# Mutating a minibinder against an ArsR family regulator

The target is an ArsR family transcriptional regulator from Actinomycetes.

Target sequence: MIDSKTVEATNAVSGPIEVLQAIADPVRWTVLDLLAEAPRCVCKLQDQIPIAGNLLSYHLKVLREAGLITSVRRGRWIDYSLADDARERMLATLPGAGAPASTDTRRSDTRRTLTES

Starting minibinder: DEEAVKKLFEAAVEAFKAAVKSGKSKEEAFKIYDEKVEEALKKAGGDDEAVIDLLEQFNEAADDFLEKQ

Here is the predicted structure of the unmutated complex.
């Protein structure tokens, strides 16, 4: 039972950091943004993200492995979608879960202390 | 058997290339490709990540070939 801390501690707690690492890239952020609007195939993603196809495939793989997107095969076509829980998982990456990332409401000391004091 | 599935995808791309080189239309060449891709997908038995990766890889190879024609 003592080692369960080392084993199960990796389950729910470590997921937020892995999600953060997956979205911390301009290309992957753009992919997520586009998929938030609608499911898209690779060709539709490439219309908005003019990078090499193998590089786009790499980014899609990183997002799939992080559980942030899902794929549905349609013949030779692959349609990507935002995973059902992707928004919740991304939100959970923030320390304090549910608090705004902005500092405008925090203990009156923000980078913009010029306006508060 | 991942190697067997990969060889079937390779065969699909080679058949596609041969169809294009022989003067078939893009539509006819992709019809041939699609048939062979379906064969590879049936051999794989499912759409796990390795199969999706292979499908994307070989779709890219077919598209790249067309762009250079």
């Amino acid at each position: 039972m003592i080692d369960s801390k080392t084993v199960e501690a990796t389950n729910a707690v470590s997921g937020p950091i892995e999600v953060l690492q997956a979205i911390a890239d301009p290309v992957r952020w753009t992919v997520l943004d586009l998929l938030a609007e609608a499911p898209r195939c690779v060709c539709k993603l490439q219309d908005q993200i003019p990078i090499a196809g193998n590089l786009l495939s790499y980014h899609l793989k990183v997002l799939r492995e992080a559980g942030l997107i899902t794929s549905v095969r349609r013949g030779r076509w692959i349609d990507y979608s935002l995973a059902d829980d992707a928004r919740e998982r991304m939100l959970a990456t923030l320390p304090g879960a549910g608090a705004p990332a902005s500092t405008d409401t925090r203990r009156s000391d923000t980078r913009r202390t010029l306006t508060e004091s | 058997d991942e190697e067997a599935v990969k060889k079937l995808f390779e065969a699909a791309v080679e058949a596609f290339k041969a169809a294009v080189k022989s003067g078939k239309s893009k539509e006819e060449a992709f019809k041939i490709y699609d048939e062979k891709v379906e064969e590879a997908l049936k051999k794989a038995g499912g759409d796990d990540e390795a199969v999706i990766d292979l499908l994307e890889q070989f779709n890219e190879a077919a598209d790249d070939f067309l762009e250079k024609q």

All structures and binding changes here are computer predictions, not lab measurements.

## 1. What do L41F and D47E do together?

Result: Predicted affinity is about the same, so the starting design remains the parent sequence.

On the binder's second helix, leucine and phenylalanine at 41 both rest against target R73. In the following loop, either acid at 47 forms a salt bridge with that arginine.

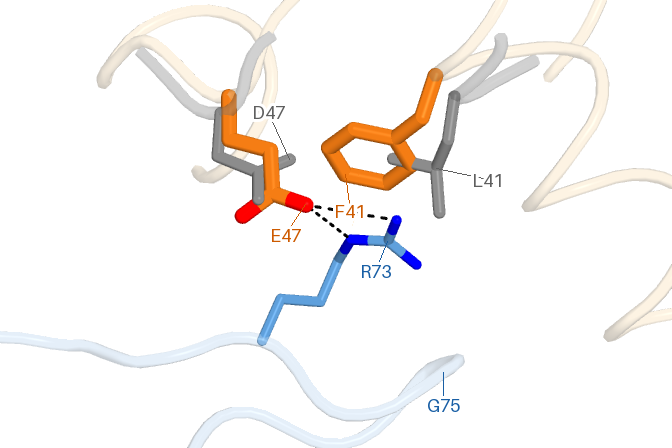
D47E and L41F near target R73 and G75, with old side chains gray, new ones orange and target residues blue. Each close-up shows one of several predicted models, with close polar atoms joined by dashes; the description keeps to bonds found in a majority of the models.

## 2. How does E60N affect binding?

Result: This mutant is a far better predicted binder and becomes the parent sequence.

On the binder's third helix, E60 touches target G53 and hydrogen bonds to the backbone of target N54. Asparagine bonds instead to the target's G53 backbone and S57. A shorter, neutral amide, able to both donate and accept hydrogen bonds, seems to suit this spot.

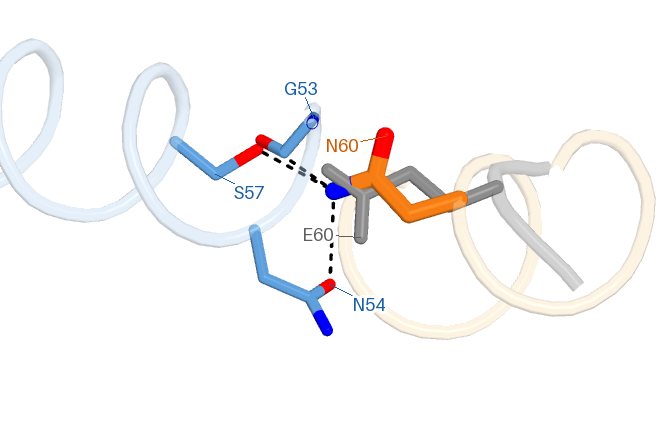
E60N beside target G53, N54 and S57.

## 3. What happens with D47Y and E56M?

Result: The pair is predicted to diminish binding sharply and is dropped.

Tyrosine at 47 gains a hydrogen bond to target S71 but loses the salt bridge to target R73. Methionine at 56, on the third helix, keeps the packing but loses a salt bridge to target R64 and a hydrogen bond to target Y80. Either mutation could be responsible.

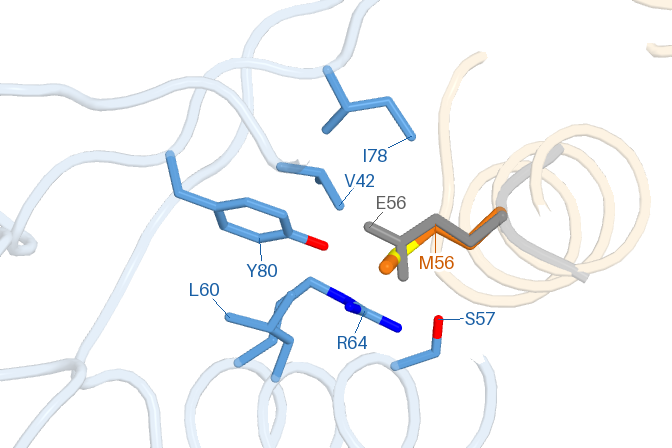
E56M among target S57, R64, I78 and Y80.

## 4. What about L41F with E56N?

Result: Predicted affinity is much higher, and both mutations join E60N in the parent sequence.

Asparagine at 56 gives up the salt bridge to target R64, yet still touches target S57 and I78 and hydrogen bonds to target Y80. Binder F41 stays against target R73, which gains a salt bridge from binder E38. Binder E49 picks up the target's T70 and S71 backbone. L41F made little difference alongside D47E, which hints at E56N, but neither is tested alone.

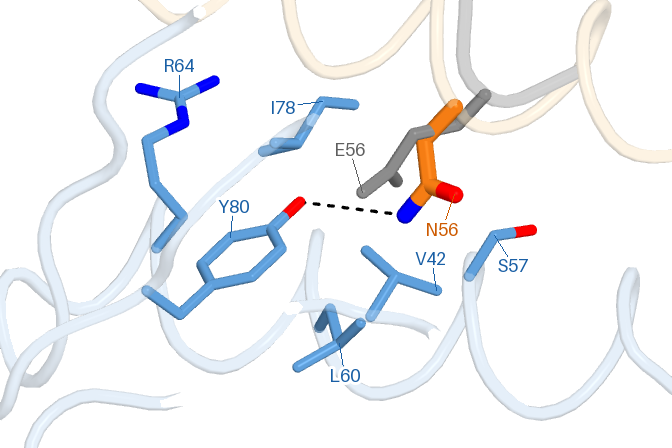
E56N among target S57, R64, I78 and Y80.

## 5. How does N56P fare?

Result: The mutant is a far poorer predicted binder, so N56 stays.

Proline touches target V42 and I78 but cannot hydrogen bond to target Y80, which pairs with binder D53 instead. Binder E49 also loses target T70 and S71. Proline may distort the third helix, spreading the effect beyond its own position.

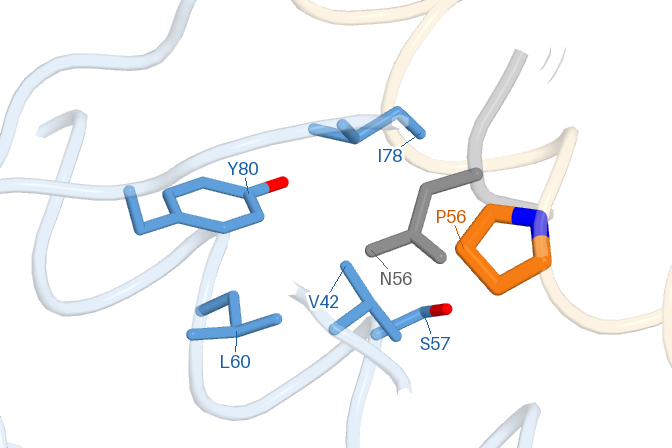
N56P near target V42, S57, I78 and Y80.

## 6. What does L55Y change?

Result: Predicted affinity is lower, and the parent sequence keeps L55.

This third-helix leucine nestles against target R73, R76 and I78. Tyrosine hydrogen bonds to the R76 backbone, but binder N59 loses its own bond there and binder Y33 loses contact with R76. The larger ring probably crowds its neighbors.

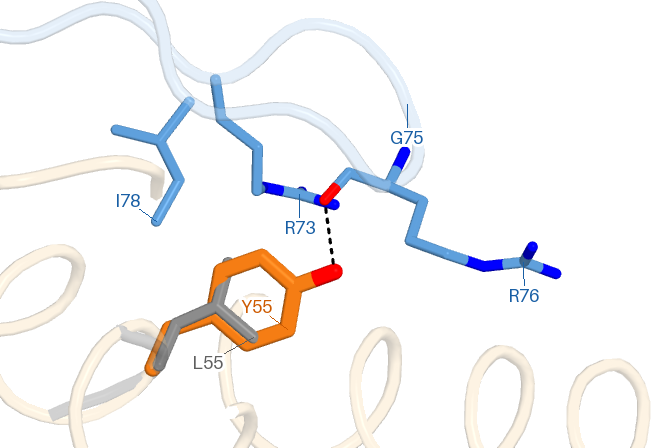
L55Y beside target R73, G75, R76 and I78.

## 7. What comes of pairing N56F with N60S?

Result: Predicted binding is essentially unchanged, and neither mutation is kept.

Phenylalanine trades the hydrogen bond to target Y80 for broader packing, including target V42, L56, L60 and I78. Serine still touches target G53 but lacks asparagine's hydrogen bonds. A gain at one position may offset a loss at the other, though this mutant cannot separate them.

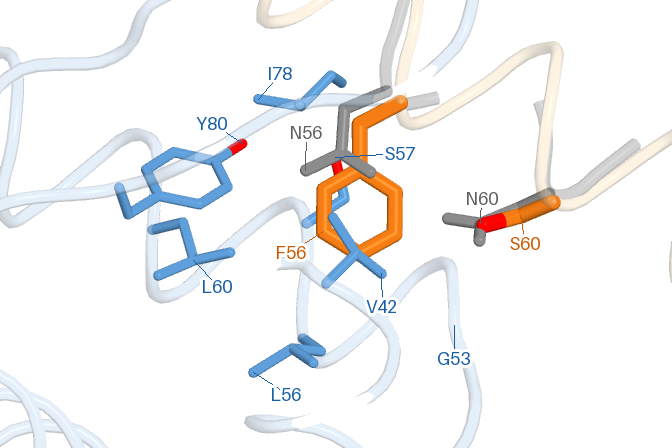
N56F and N60S with target V42, G53, L56, S57, L60, I78 and Y80.

## 8. What is the effect of E49P?

Result: Predicted affinity holds steady, and the parent sequence stands.

Proline keeps contact with target R64 while losing target T70 and the hydrogen bonds to target S71, so those appear dispensable. Position 49 lies near the start of the binder's third helix, where proline is usually easier to accommodate.

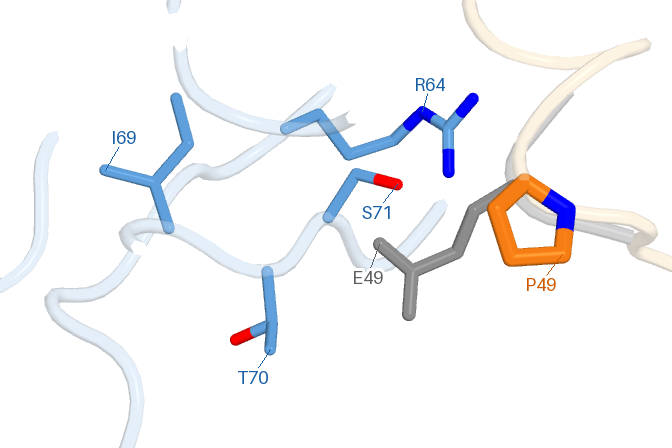
E49P near target R64, T70 and S71.

## 9. How does F41Y compare?

Result: This mutation is predicted to diminish binding greatly, so F41 stays.

Both rings lie against target R73, and the contacts do not explain the drop. One possibility is that tyrosine's added hydroxyl is hard to accommodate here.

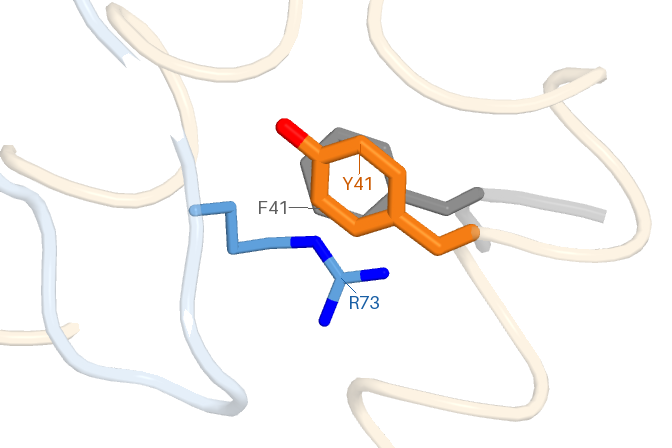
F41Y beside target R73.

## 10. What do E49N and N56L do together?

Result: The mutant is a much poorer predicted binder and is set aside.

Asparagine at 49 still hydrogen bonds to target S71 but loses that residue's backbone and target T70. Leucine at 56 adds contact with target V42 but cannot hydrogen bond to target Y80. Since E49P is tolerated, suspicion falls on N56L, without proof.

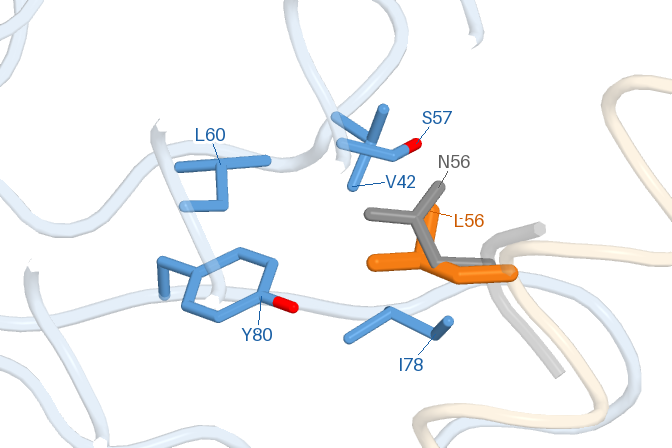
N56L among target V42, S57, I78 and Y80.

## 11. What happens with F30D and N59W?

Result: Predicted affinity is far lower, and both mutations are discarded.

Aspartate at 30, on the second helix, adds a salt bridge to target R76, although binder K26 now brings a positive charge near that arginine. Tryptophan at 59, on the third helix, abandons the R76 backbone bond for target V42, C43, Q46 and G53, while binder N60 loses G53. The new contacts apparently fail to make up for those lost.

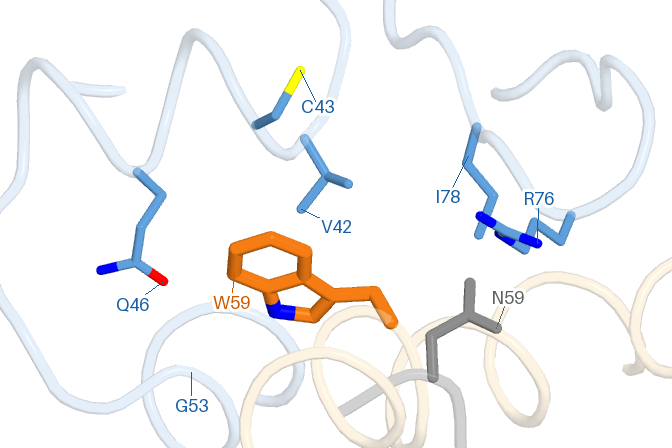
N59W with target V42, C43, Q46, G53 and R76.

## 12. How do L55Q and N60Q fare?

Result: Together they make a poorer predicted binder, leaving the parent sequence as it is.

Glutamine at 55 bonds to the backbone of target G75 but no longer touches target R73 or R76. Glutamine at 60 loses the hydrogen bonds to target G53 and S57, perhaps because its extra carbon misplaces the amide. Either loss could matter.

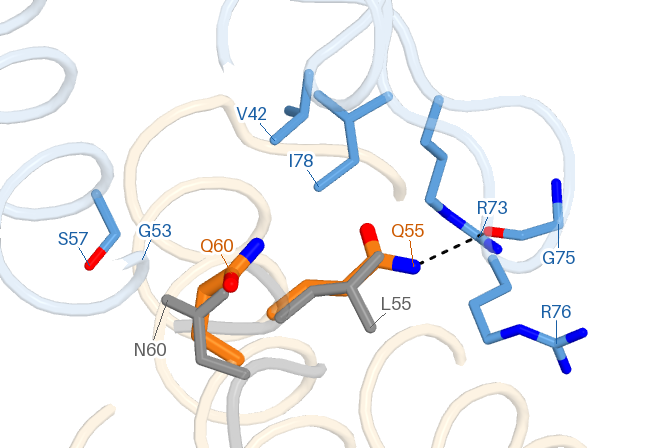
L55Q and N60Q with target G53, S57, R73, G75 and R76.

## 13. What about D34P with E49R?

Result: The pair is predicted to diminish binding severely and is not kept.

No reliable bound arrangement emerges, so the new contacts are unknown. Proline removes the acid that pairs with target R76 and may bend the second helix. Arginine at 49 would put a positive charge beside target R64.

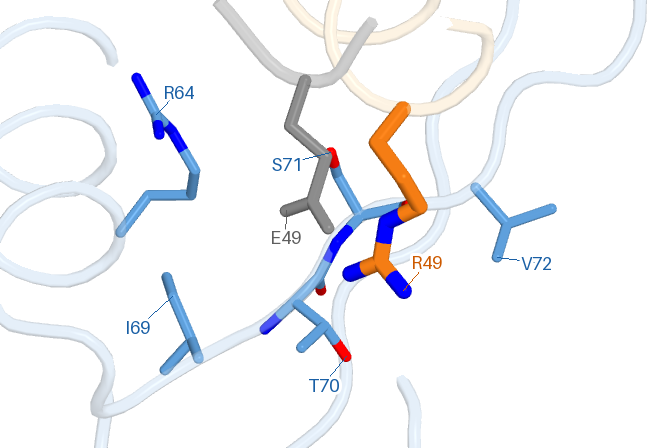
E49R laid onto the parent sequence's pose, near target R64, T70 and S71.

## 14. What does E49D change?

Result: The mutant is a comparable predicted binder, and E49 stays.

The shorter acid touches target R64 but no longer reaches target T70 or S71. As with E49P, those contacts seem to contribute little.

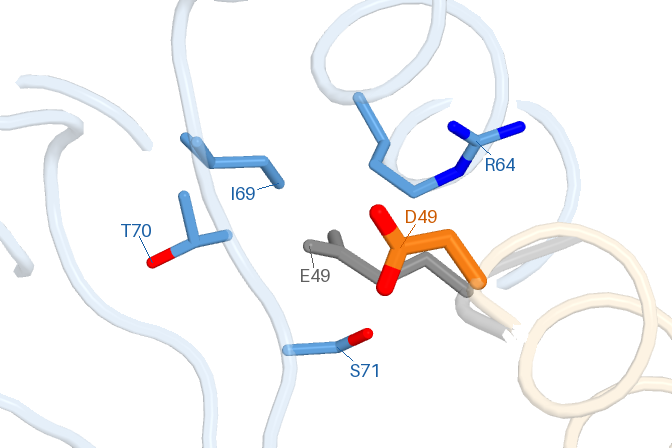
E49D near target R64, T70 and S71.

## 15. What comes of combining F30W and E49P?

Result: Predicted affinity is about level, and neither mutation is adopted.

Tryptophan lies against target R76 as phenylalanine does, consistent with the way aromatic rings stack on arginine. Proline at 49 again retains only target R64.

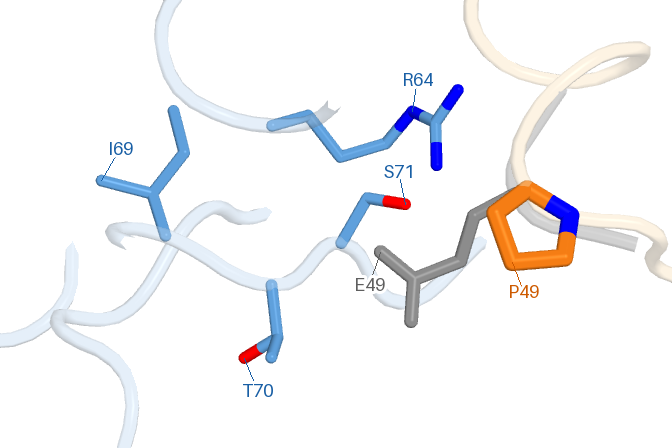
E49P beside target R64, I69, T70 and S71.

## 16. How does F30Y affect binding?

Result: Binding is predicted to stay much the same, so F30 remains.

Tyrosine preserves the contact with target R76. Unlike at binder position 41, an added hydroxyl appears harmless here.

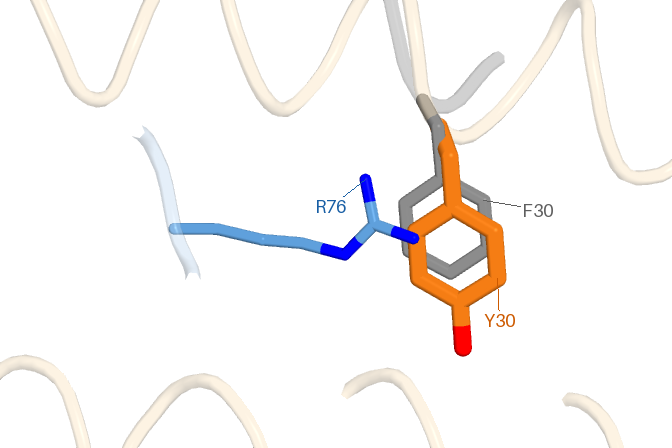
F30Y beside target R76.

## What does this target want from a binder?

The best design is mutant 4, which carries L41F, E56N and E60N. It is a far better predicted binder than the start, with a confidently modelled interface.

Final sequence: DEEAVKKLFEAAVEAFKAAVKSGKSKEEAFKIYDEKVEEAFKKAGGDDEAVIDLLNQFNNAADDFLEKQ

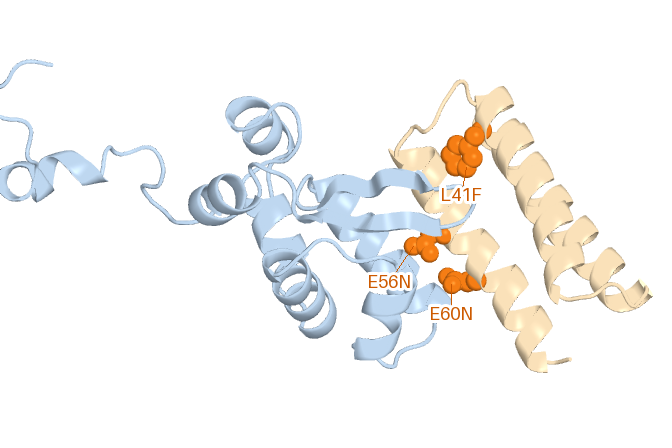
The final complex, with the target pale blue, the binder pale orange and the side chains changed by L41F, E56N and E60N as orange spheres.

On the binder's third helix, the predictions favor short, neutral amides. N60, bonding to target G53 and S57, has the clearest support because its gain comes from a single mutation. N56 bonds to target Y80, and N59 to the backbone of target R76. Phenylalanine at 56 is also tolerated, at least alongside N60S.

Around the target's arginines, the predictions favor rings and acids. Binder F30, Y33 and D34 meet target R76, while binder E38, F41 and D47 meet target R73, and binder D53 pairs with target R64. The aliphatic binder residues I52 and L55 cover target I78. There is room to vary position 30 among aromatic residues, and position 49 accepts aspartate or proline.

The predictions argue against proline at binder position 56 and tyrosine at 41 or 55. Paired mutations also suggest caution about removing the acids at 34 and 47, putting methionine or leucine at 56, or enlarging the amides at 59 and 60. Extra contacts alone do not ensure higher predicted affinity, especially when they displace existing ones.